# Shaping an antibody against a Burkholderiales cupin

An arginine stands on a strand, flanked by a tryptophan and an isoleucine, in the (S)-ureidoglycine aminohydrolase cupin domain-containing protein from Burkholderiales. The binder facing it is an antibody Fv. All structures and binding changes here are computed by a model, not measured.

Target sequence: MYCGVWRCEPGHWRIAFGPHEHELFTVLTGRCRVHAASGGWQEAGPGEALYLPPGFEGSFEVLEALTKTYAIVDRG

Starting antibody: VH: EVKLEESGAELVRPGASVTLSCAASGYTFTDYAIHWVKQPPVGGLEWIGTLRPFYDRTAYNQNFKGRATLTADKSSSTAYMELRSLTSEDSAVYYCTRDEVYRAGGRDENGMDYWGQGTSVTVSS VL: DIQMTQSPSSLSASLGGKVTITCQSSQDVNKFLGWYQHKPGKGPRLLIHYANYLQPDIPSRFSGSGSGRDYSFSISNLEPEDTATYYCLQDFFYPWTFGAGTKLELK

Modelled complex:
Amino acid sequence: MYCGVWRCEPGHWRIAFGPHEHELFTVLTGRCRVHAASGGWQEAGPGEALYLPPGFEGSFEVLEALTKTYAIVDRG
Amino acid sequence: EVKLEESGAELVRPGASVTLSCAASGYTFTDYAIHWVKQPPVGGLEWIGTLRPFYDRTAYNQNFKGRATLTADKSSSTAYMELRSLTSEDSAVYYCTRDEVYRAGGRDENGMDYWGQGTSVTVSS
Amino acid sequence: DIQMTQSPSSLSASLGGKVTITCQSSQDVNKFLGWYQHKPGKGPRLLIHYANYLQPDIPSRFSGSGSGRDYSFSISNLEPEDTATYYCLQDFFYPWTFGAGTKLELK
């Protein structure tokens, strides 16, 4: 399991999680969206959390310079 | 330097199969997806599918699903595409290309930034 | 599947001039729109990703813009080497889809 604080300026990139990879994060500052490859999205701002399940395919968008805390599980 | 070396030209008969290879060097093979793109003699580019070597994960354009199979050999950093049941419409140049894929904790900043030189496939009777 | 409508299909321009090529997607692709240059006998070359980010080693006379469903690509100060076919690509939804291409010829 990996935990930490992560910072990123605005940007948008694709995510493809493996069958045992998942992430829970909480936004401290900034704003982001997580988009599913099948369509739709969820947004998070300060104090809000999102969960990215195993096998997730989509994209991560940083709308405003983001600081988040995260926990990532990768069983292999 | 990053290189994607594709296999040589193929001349095949209708109904046959062909396997094309794409040997990668100059980067960590499992950090990137390999995509395959078709260029027919007339018309534009068509995306065939992708393979993520780290997990052997694939996705296919429906136009090729059931006829194309993408695989990789991680020990030789080589990707493969098998095309089956070939017709004259499959005559084309086929490219492999890489695309950085976000793993948990990282980010992708590039599109399909390096391409192979292309493999010509000619299907004729 | 996402339809990419690229215009024009061909164009002719003078050295030192400027051209603009457009792509419209059938759905919002969230700026996951790349521009590629393709010359005969070679693999495509990525010029711009994420609608407006110029790749390393690509001259600043190449530019891209747009969001949502409407994207543009421009080349200024045209040089003879710019003779090529140019494609947009949406790389947000599977299957990834190219525009039909724009063949650029310099006089």
């Amino acid at each position: 399991m990996y935990c930490g604080v992560w910072r990123c300026e605005p940007g948008h990139w694709r995510i493809a999680f493996g069958p045992h990879e998942h992430e829970l994060f909480t936004v401290l500052t900034g704003r982001c969206r997580v988009h599913a490859a099948s369509g739709g999205w969820q947004e998070a701002g300060p104090g809000e959390a999102l969960y990215l399940p195993p096998g997730f395919e989509g994209s991560f968008e940083v709308l405003e310079a983001l600081t988040k805390t995260y926990a990532i599980v990768d069983r292999g | 330097e990053v290189k994607l070396e594709e296999s040589g030209a193929e001349l095949v008969r209708p109904g046959a199969s062909v396997t094309l290879s794409c040997a990668a060097s100059g980067y960590t093979f499992t950090d990137y997806a390999i995509h395959w793109v078709k260029q027919p003699p007339v018309g534009g580019l068509e995306w065939i599918g992708t393979l993520r070597p780290f997990y052997d994960r694939t996705a296919y354009n429906q136009n090729f699903k059931g006829r194309a199979t993408l695989t990789a050999d991680k020990s030789s950093s080589t990707a493969y595409m098998e095309l089956r049941s070939l017709t004259s419409e499959d005559s084309a140049v086929y490219y492999c290309t890489r695309d950085e894929v976000y793993r948990a904790g990282g980010r992708d900043e590039n599109g399909m930034d390096y391409w192979g030189q292309g493999t010509s496939v000619t299907v004729s009777s | 599947d996402i339809q990419m409508t690229q215009s024009p299909s061909s164009l002719s321009a003078s050295l030192g001039g400027k051209v603009t090529i457009t792509c419209q997607s059938s759905q919002d692709v969230n700026k996951f729109l790349g521009w590629y240059q393709h010359k005969p006998g070679k693999g495509p070359r990525l010029l711009i990703h994420y609608a407006n980010y110029l790749q390393p080693d690509i001259p600043s006379r190449f530019s891209g813009s747009g969001s949502g469903r409407d994207y543009s690509f421009s080349i200024s100060n045209l040089e003879p080497e710019d003779t090529a076919t140019y494609y947009c690509l949406q790389d947000f939804f599977y299957p990834w889809t190219f525009g039909a291409g724009t063949k650029l010829e310099l006089k």

Numbering runs sequentially along each chain. H: and L: mark the antibody's heavy and light chains, and unprefixed residues belong to the target. That arginine, R14, initially forms salt bridges with H:D99, H:D108 and L:D91. Each candidate is built on the baseline, the best design so far, and compared with it.

## L:D91→S

The predicted effect is negative, and the baseline stands. In CDR-L3, the aspartate pairs with R14 and also hydrogen-bonds to it through its backbone. Serine cannot supply the negative charge, a plausible reason for the loss, though the model cannot place this candidate reliably.

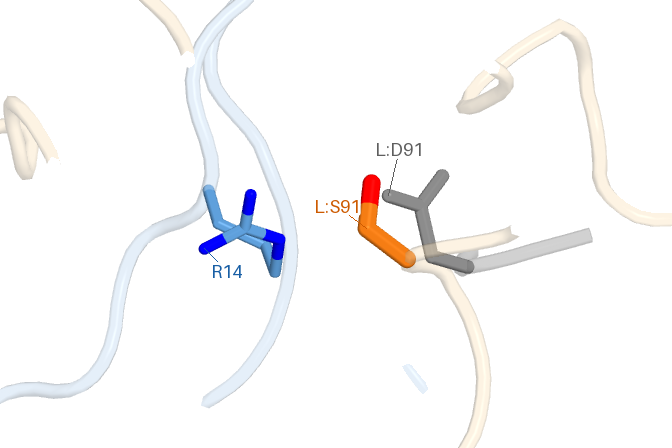
L:D91→S beside R14, with the old side chain gray, the new one orange and target residues blue. In every panel, a dashed line is a polar contact in that particular model; the discussion ignores those that don't recur across predictions.

## L:Y50→R

Predicted binding is essentially unchanged, so tyrosine stays. Its ring in CDR-L2 rests against H12. Arginine keeps that contact and adds a hydrogen bond to the H12 backbone, without net benefit.

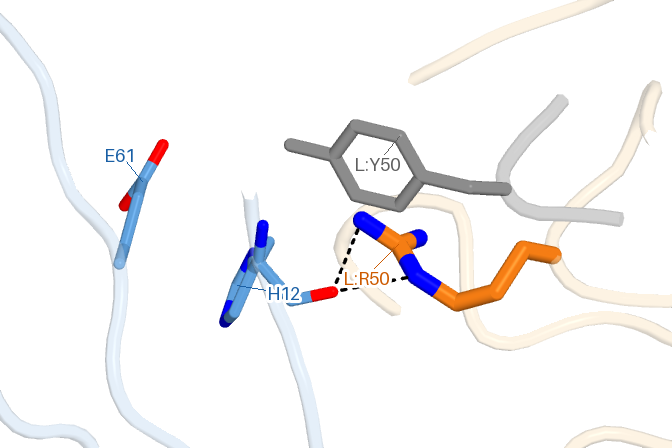
L:Y50→R with H12 and E61.

## L:N30→D/L:D91→A

This candidate is less likely to bind, by the model, and is dropped. It puts a charge where the CDR-L1 asparagine meets H12 and again removes an acidic partner of R14. With no dependable pose, the cause is uncertain, but the result agrees with the serine substitution.

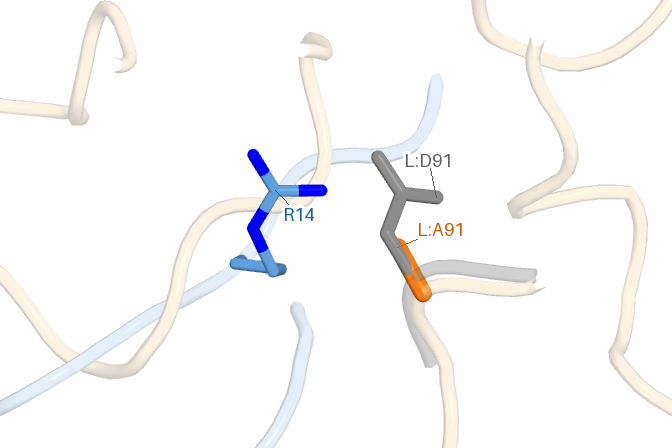
L:D91→A with R14, the candidate laid onto the earlier design's pose.

## H:Y55→T/L:N30→F/L:F93→I

A much stronger binder is expected, and this becomes the baseline. In CDR-H2, threonine keeps tyrosine's contact with G18 and P19 but loses its hydrogen bond to E21. L:F30 lies against both H12 and H35, where asparagine reached only H12. L:I93 settles against A37, which phenylalanine only grazed.

Nearby, H:R52 takes over from H:R57 at E57 and the F17 backbone. Better nonpolar fit may explain the gain, but no substitution can be credited alone.

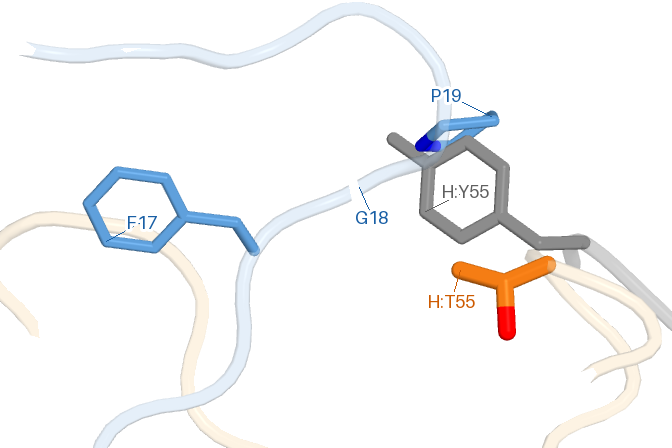
H:Y55→T with F17, G18 and P19, the old binder laid onto the new pose.

## H:R57→S/H:R107→V/L:F32→S

The model sees no real change, and the baseline is kept. H:S57 gives up arginine's hydrogen bonds to the P54 and G55 backbone. In CDR-H3, H:V107 still touches W13 and meets W6 through a backbone hydrogen bond. L:S32 retains only H12 from the ring's contacts with H12, W13, R14 and S59. The pose shifts, and new H:Y102 contacts with R14, I15 and F17 may compensate.

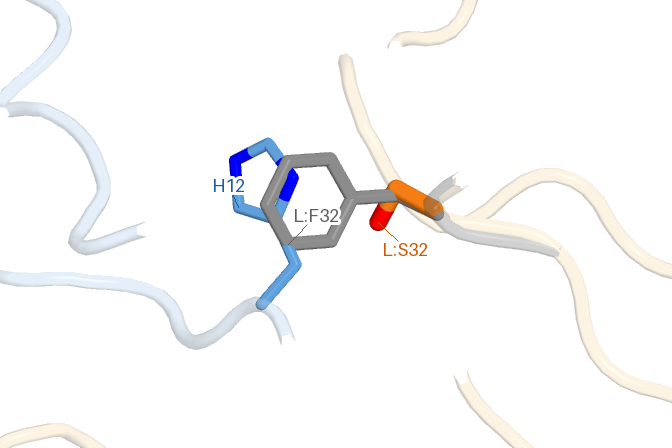
L:F32→S with H12, the old binder laid onto the new pose.

## H:F54→L/L:F32→S

Here the predicted effect is strongly negative, and neither substitution is kept. Leucine loses phenylalanine's contact with G18 and P19, while L:S32 again reaches only H12, now with a hydrogen bond. The antibody shifts, and H:R52 lets go of F17 and E57. Losing both rings together may leave too little support.

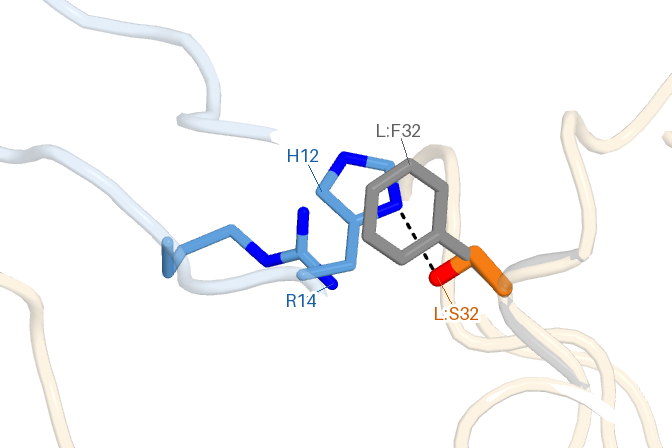
L:F32→S with H12 and R14, the old binder laid onto the new pose.

## H:D108→Y

The candidate is expected to be a much weaker binder and is set aside. In this baseline, neither aspartate nor tyrosine touches the target consistently, so direct contacts do not explain the result. H:R52, H:Y102 and H:R103 lose contacts with F17, A16 and E21 respectively, suggesting an indirect disturbance of the loops.

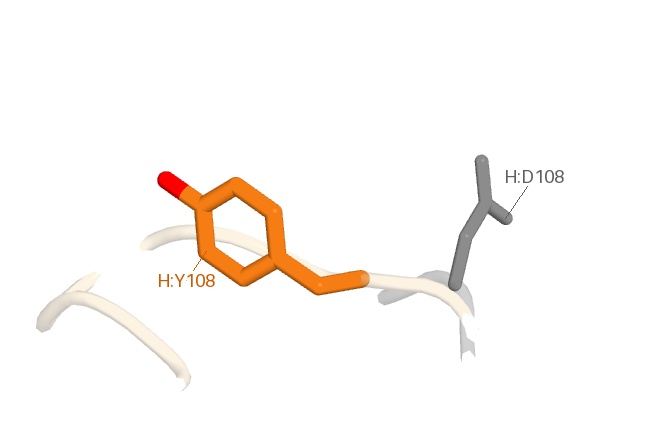
H:D108→Y, with no target residue close enough to be drawn.

## H:E109→D

The predicted effect is neutral, and glutamate remains. The shorter aspartate loses close packing with R14 and a hydrogen bond to its backbone, but keeps the salt bridge. Charge may matter more than reach at this CDR-H3 position.

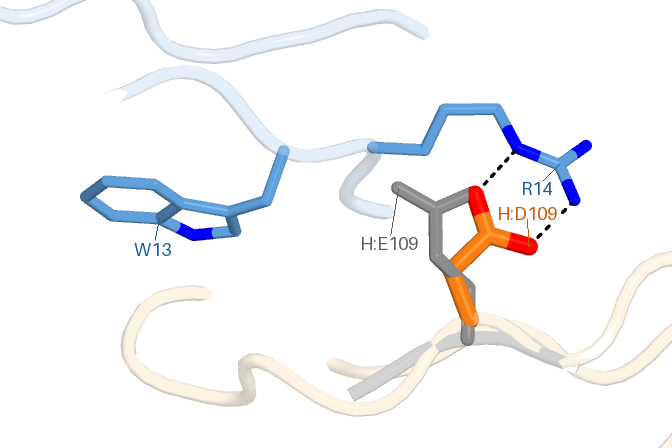
H:E109→D with W13 and R14.

## H:G106→F/H:R107→N/L:Y94→M

By the model, this candidate is far less likely to bind, so it is discarded. In the baseline, the H:G106 backbone bonds to W13, H:R107 lies against W6 and W13, and L:Y94 engages A37 and E57. No trustworthy pose emerges. A bulky ring replacing glycine could distort CDR-H3, and methionine lacks the hydroxyl suited to E57.

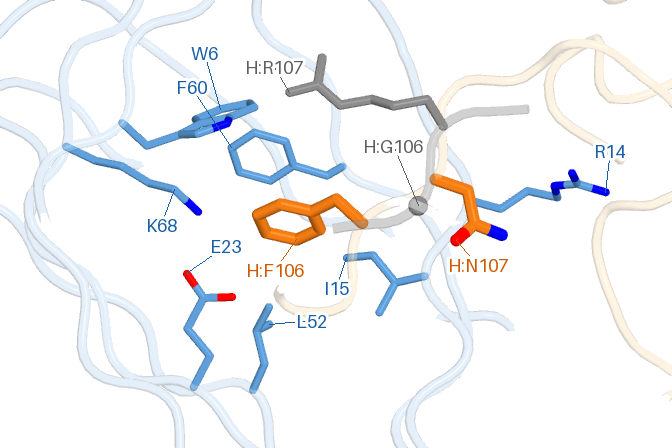
H:G106→F/H:R107→N with W6, R14, I15, E23, L52, F60 and K68.

## H:R52→K/L:F92→V

A weaker binder is expected, leaving the baseline in place. Lysine preserves the E57 salt bridge and touches A16, but loses the hydrogen bonds to the F17 and G55 backbone that arginine's branched tip can offer. Valine loses phenylalanine's contact with H35, and the L:D91 salt bridge also disappears. Either substitution could be responsible.

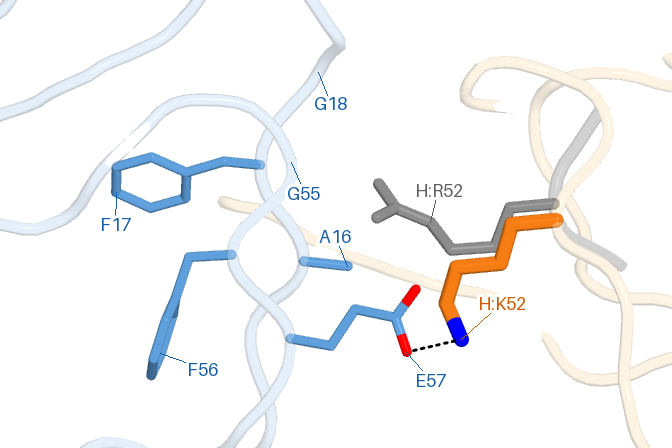
H:R52→K with A16, F17, G18, G55, F56 and E57.

## H:Y102→P/L:Y94→R

The predicted effect is negative, and the pair is dropped. Proline keeps the backbone hydrogen bond to A16. Arginine keeps the one to A37 and forms a salt bridge with E57, but loses the ring's packing against A37, as does neighbouring L:I93. The new charge pair may not repay that lost fit.

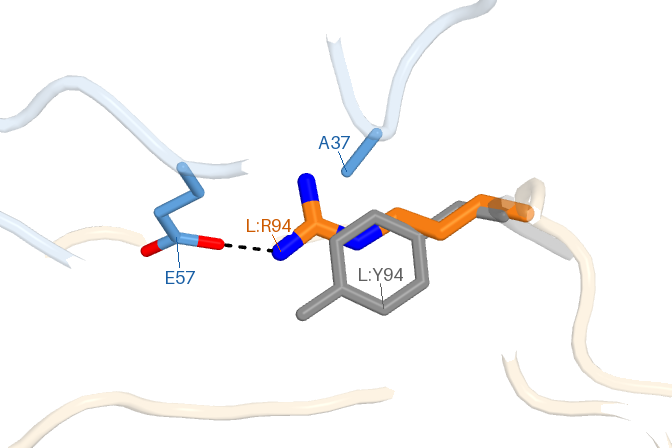
L:Y94→R with A37 and E57.

## H:G106→E/L:F92→L/L:I93→L

This candidate is expected to bind much more weakly and goes no further. Glutamate loses glycine's backbone bond to W13. L:L92 still meets H35, while L:L93 moves from A37 to G39. The pose shifts, taking L:F30 off H12 and L:F32 off W13, so the harm appears to spread beyond the substituted positions.

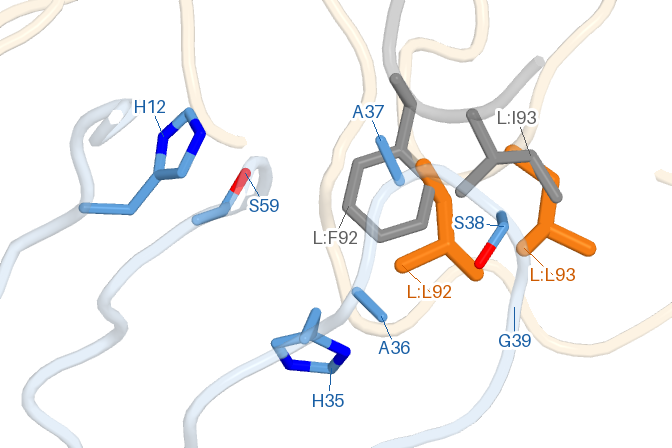
L:F92→L/L:I93→L with H12, H35, A36, A37, S38, G39 and S59.

## H:R57→Y/H:G106→S/H:R107→I

Binding becomes far less likely, by the model, and the baseline holds. The substitutions replace the arginines at P54 and G55 and at W6 and W13, along with the glycine bonded to W13. The complex is too uncertain to interpret. Both arginines were replaced earlier without net cost, which casts suspicion on the glycine substitution without isolating it.

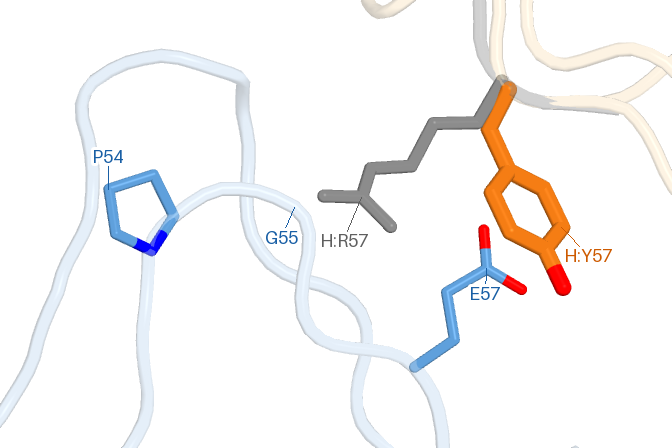
H:R57→Y with P54, G55 and E57.

## H:Y102→K

The predicted effect is positive, and lysine enters the baseline. Like tyrosine, it bonds to A16 backbone to backbone. Elsewhere, H:R103 loses its salt bridge with D74, and H:E109 loses some contact with R14. The contacts do not explain the gain, although a flexible, charged side chain may suit the loop better.

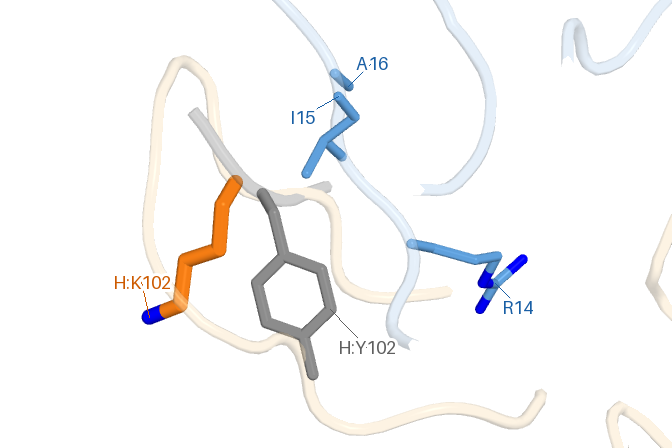
H:Y102→K with R14, I15 and A16.

## H:G106→A/H:R107→K/L:Y94→K

The model expects a much weaker binder, so all three are rejected. Alanine, like the glycine in this baseline, only brushes the target, and H:K107 loses arginine's contact with W13. L:K94 keeps the A37 backbone bond and pairs with E57, but both it and L:I93 lose their packing against A37, echoing the arginine substitution.

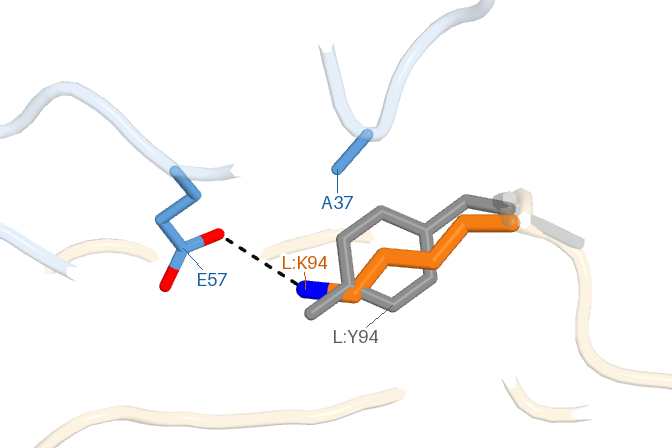
L:Y94→K with A37 and E57.

## H:F54→D/H:D108→Y

This candidate is more likely to bind, by the model, and becomes the baseline. H:D54 largely gives up phenylalanine's contact with G18 and P19, while H:R103 comes against G18. Where aspartate only skimmed R14, H:Y108 bonds to its backbone and lies along R14, I15 and A16.

The same tyrosine was strongly unfavorable earlier. H:K102, H:D54 or both may let CDR-H3 adopt a shape that brings it to the target.

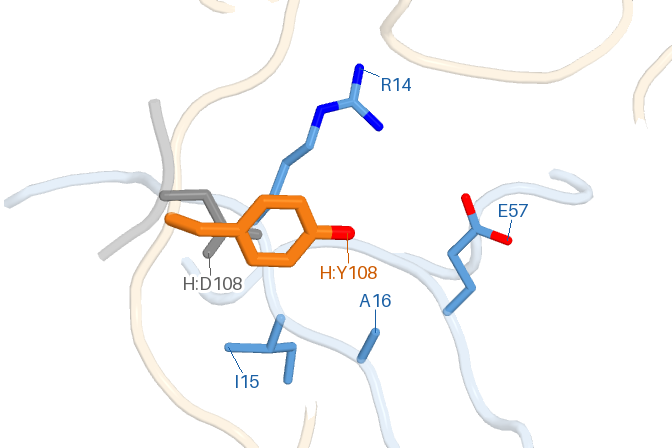
H:D108→Y with R14, I15, A16 and E57.

## What the target wants

The best design carries H:F54→D/H:Y55→T/H:Y102→K/H:D108→Y/L:N30→F/L:F93→I. It is expected to be a much stronger binder than the start, and its interface is modelled with confidence.

Final antibody: VH: EVKLEESGAELVRPGASVTLSCAASGYTFTDYAIHWVKQPPVGGLEWIGTLRPDTDRTAYNQNFKGRATLTADKSSSTAYMELRSLTSEDSAVYYCTRDEVKRAGGRYENGMDYWGQGTSVTVSS VL: DIQMTQSPSSLSASLGGKVTITCQSSQDVFKFLGWYQHKPGKGPRLLIHYANYLQPDIPSRFSGSGSGRDYSFSISNLEPEDTATYYCLQDFIYPWTFGAGTKLELK

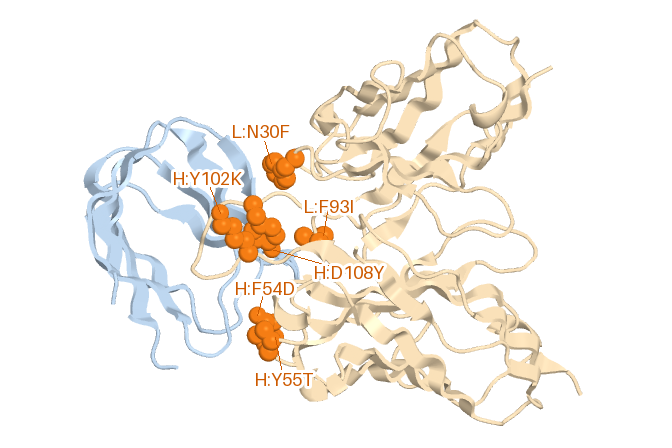
The final complex, with the target pale blue, the binder pale orange and side chains that differ from the start as orange spheres.

The predictions favor an acid at L:91 opposite R14, surrounded by aromatic and nonpolar contacts: L:F30, L:F32 and L:F92 across the H12 and H35 patch, and L:I93 and L:Y94 against A37. Arginine at H:52 suits the backbone of F17 and G55, and a small threonine at H:55 suffices against P19. CDR-H3 follows the stretch from W13 to G18 largely through backbone hydrogen bonds, with lysine favored at H:102 and tyrosine at H:108 only alongside H:K102 and H:D54.

They argue against neutralizing L:D91, trading the L:Y94 ring for a positive charge, or adding a side chain at H:G106, although the last two were tested only in combinations. An extra hydrogen bond or salt bridge does not by itself ensure better predicted binding.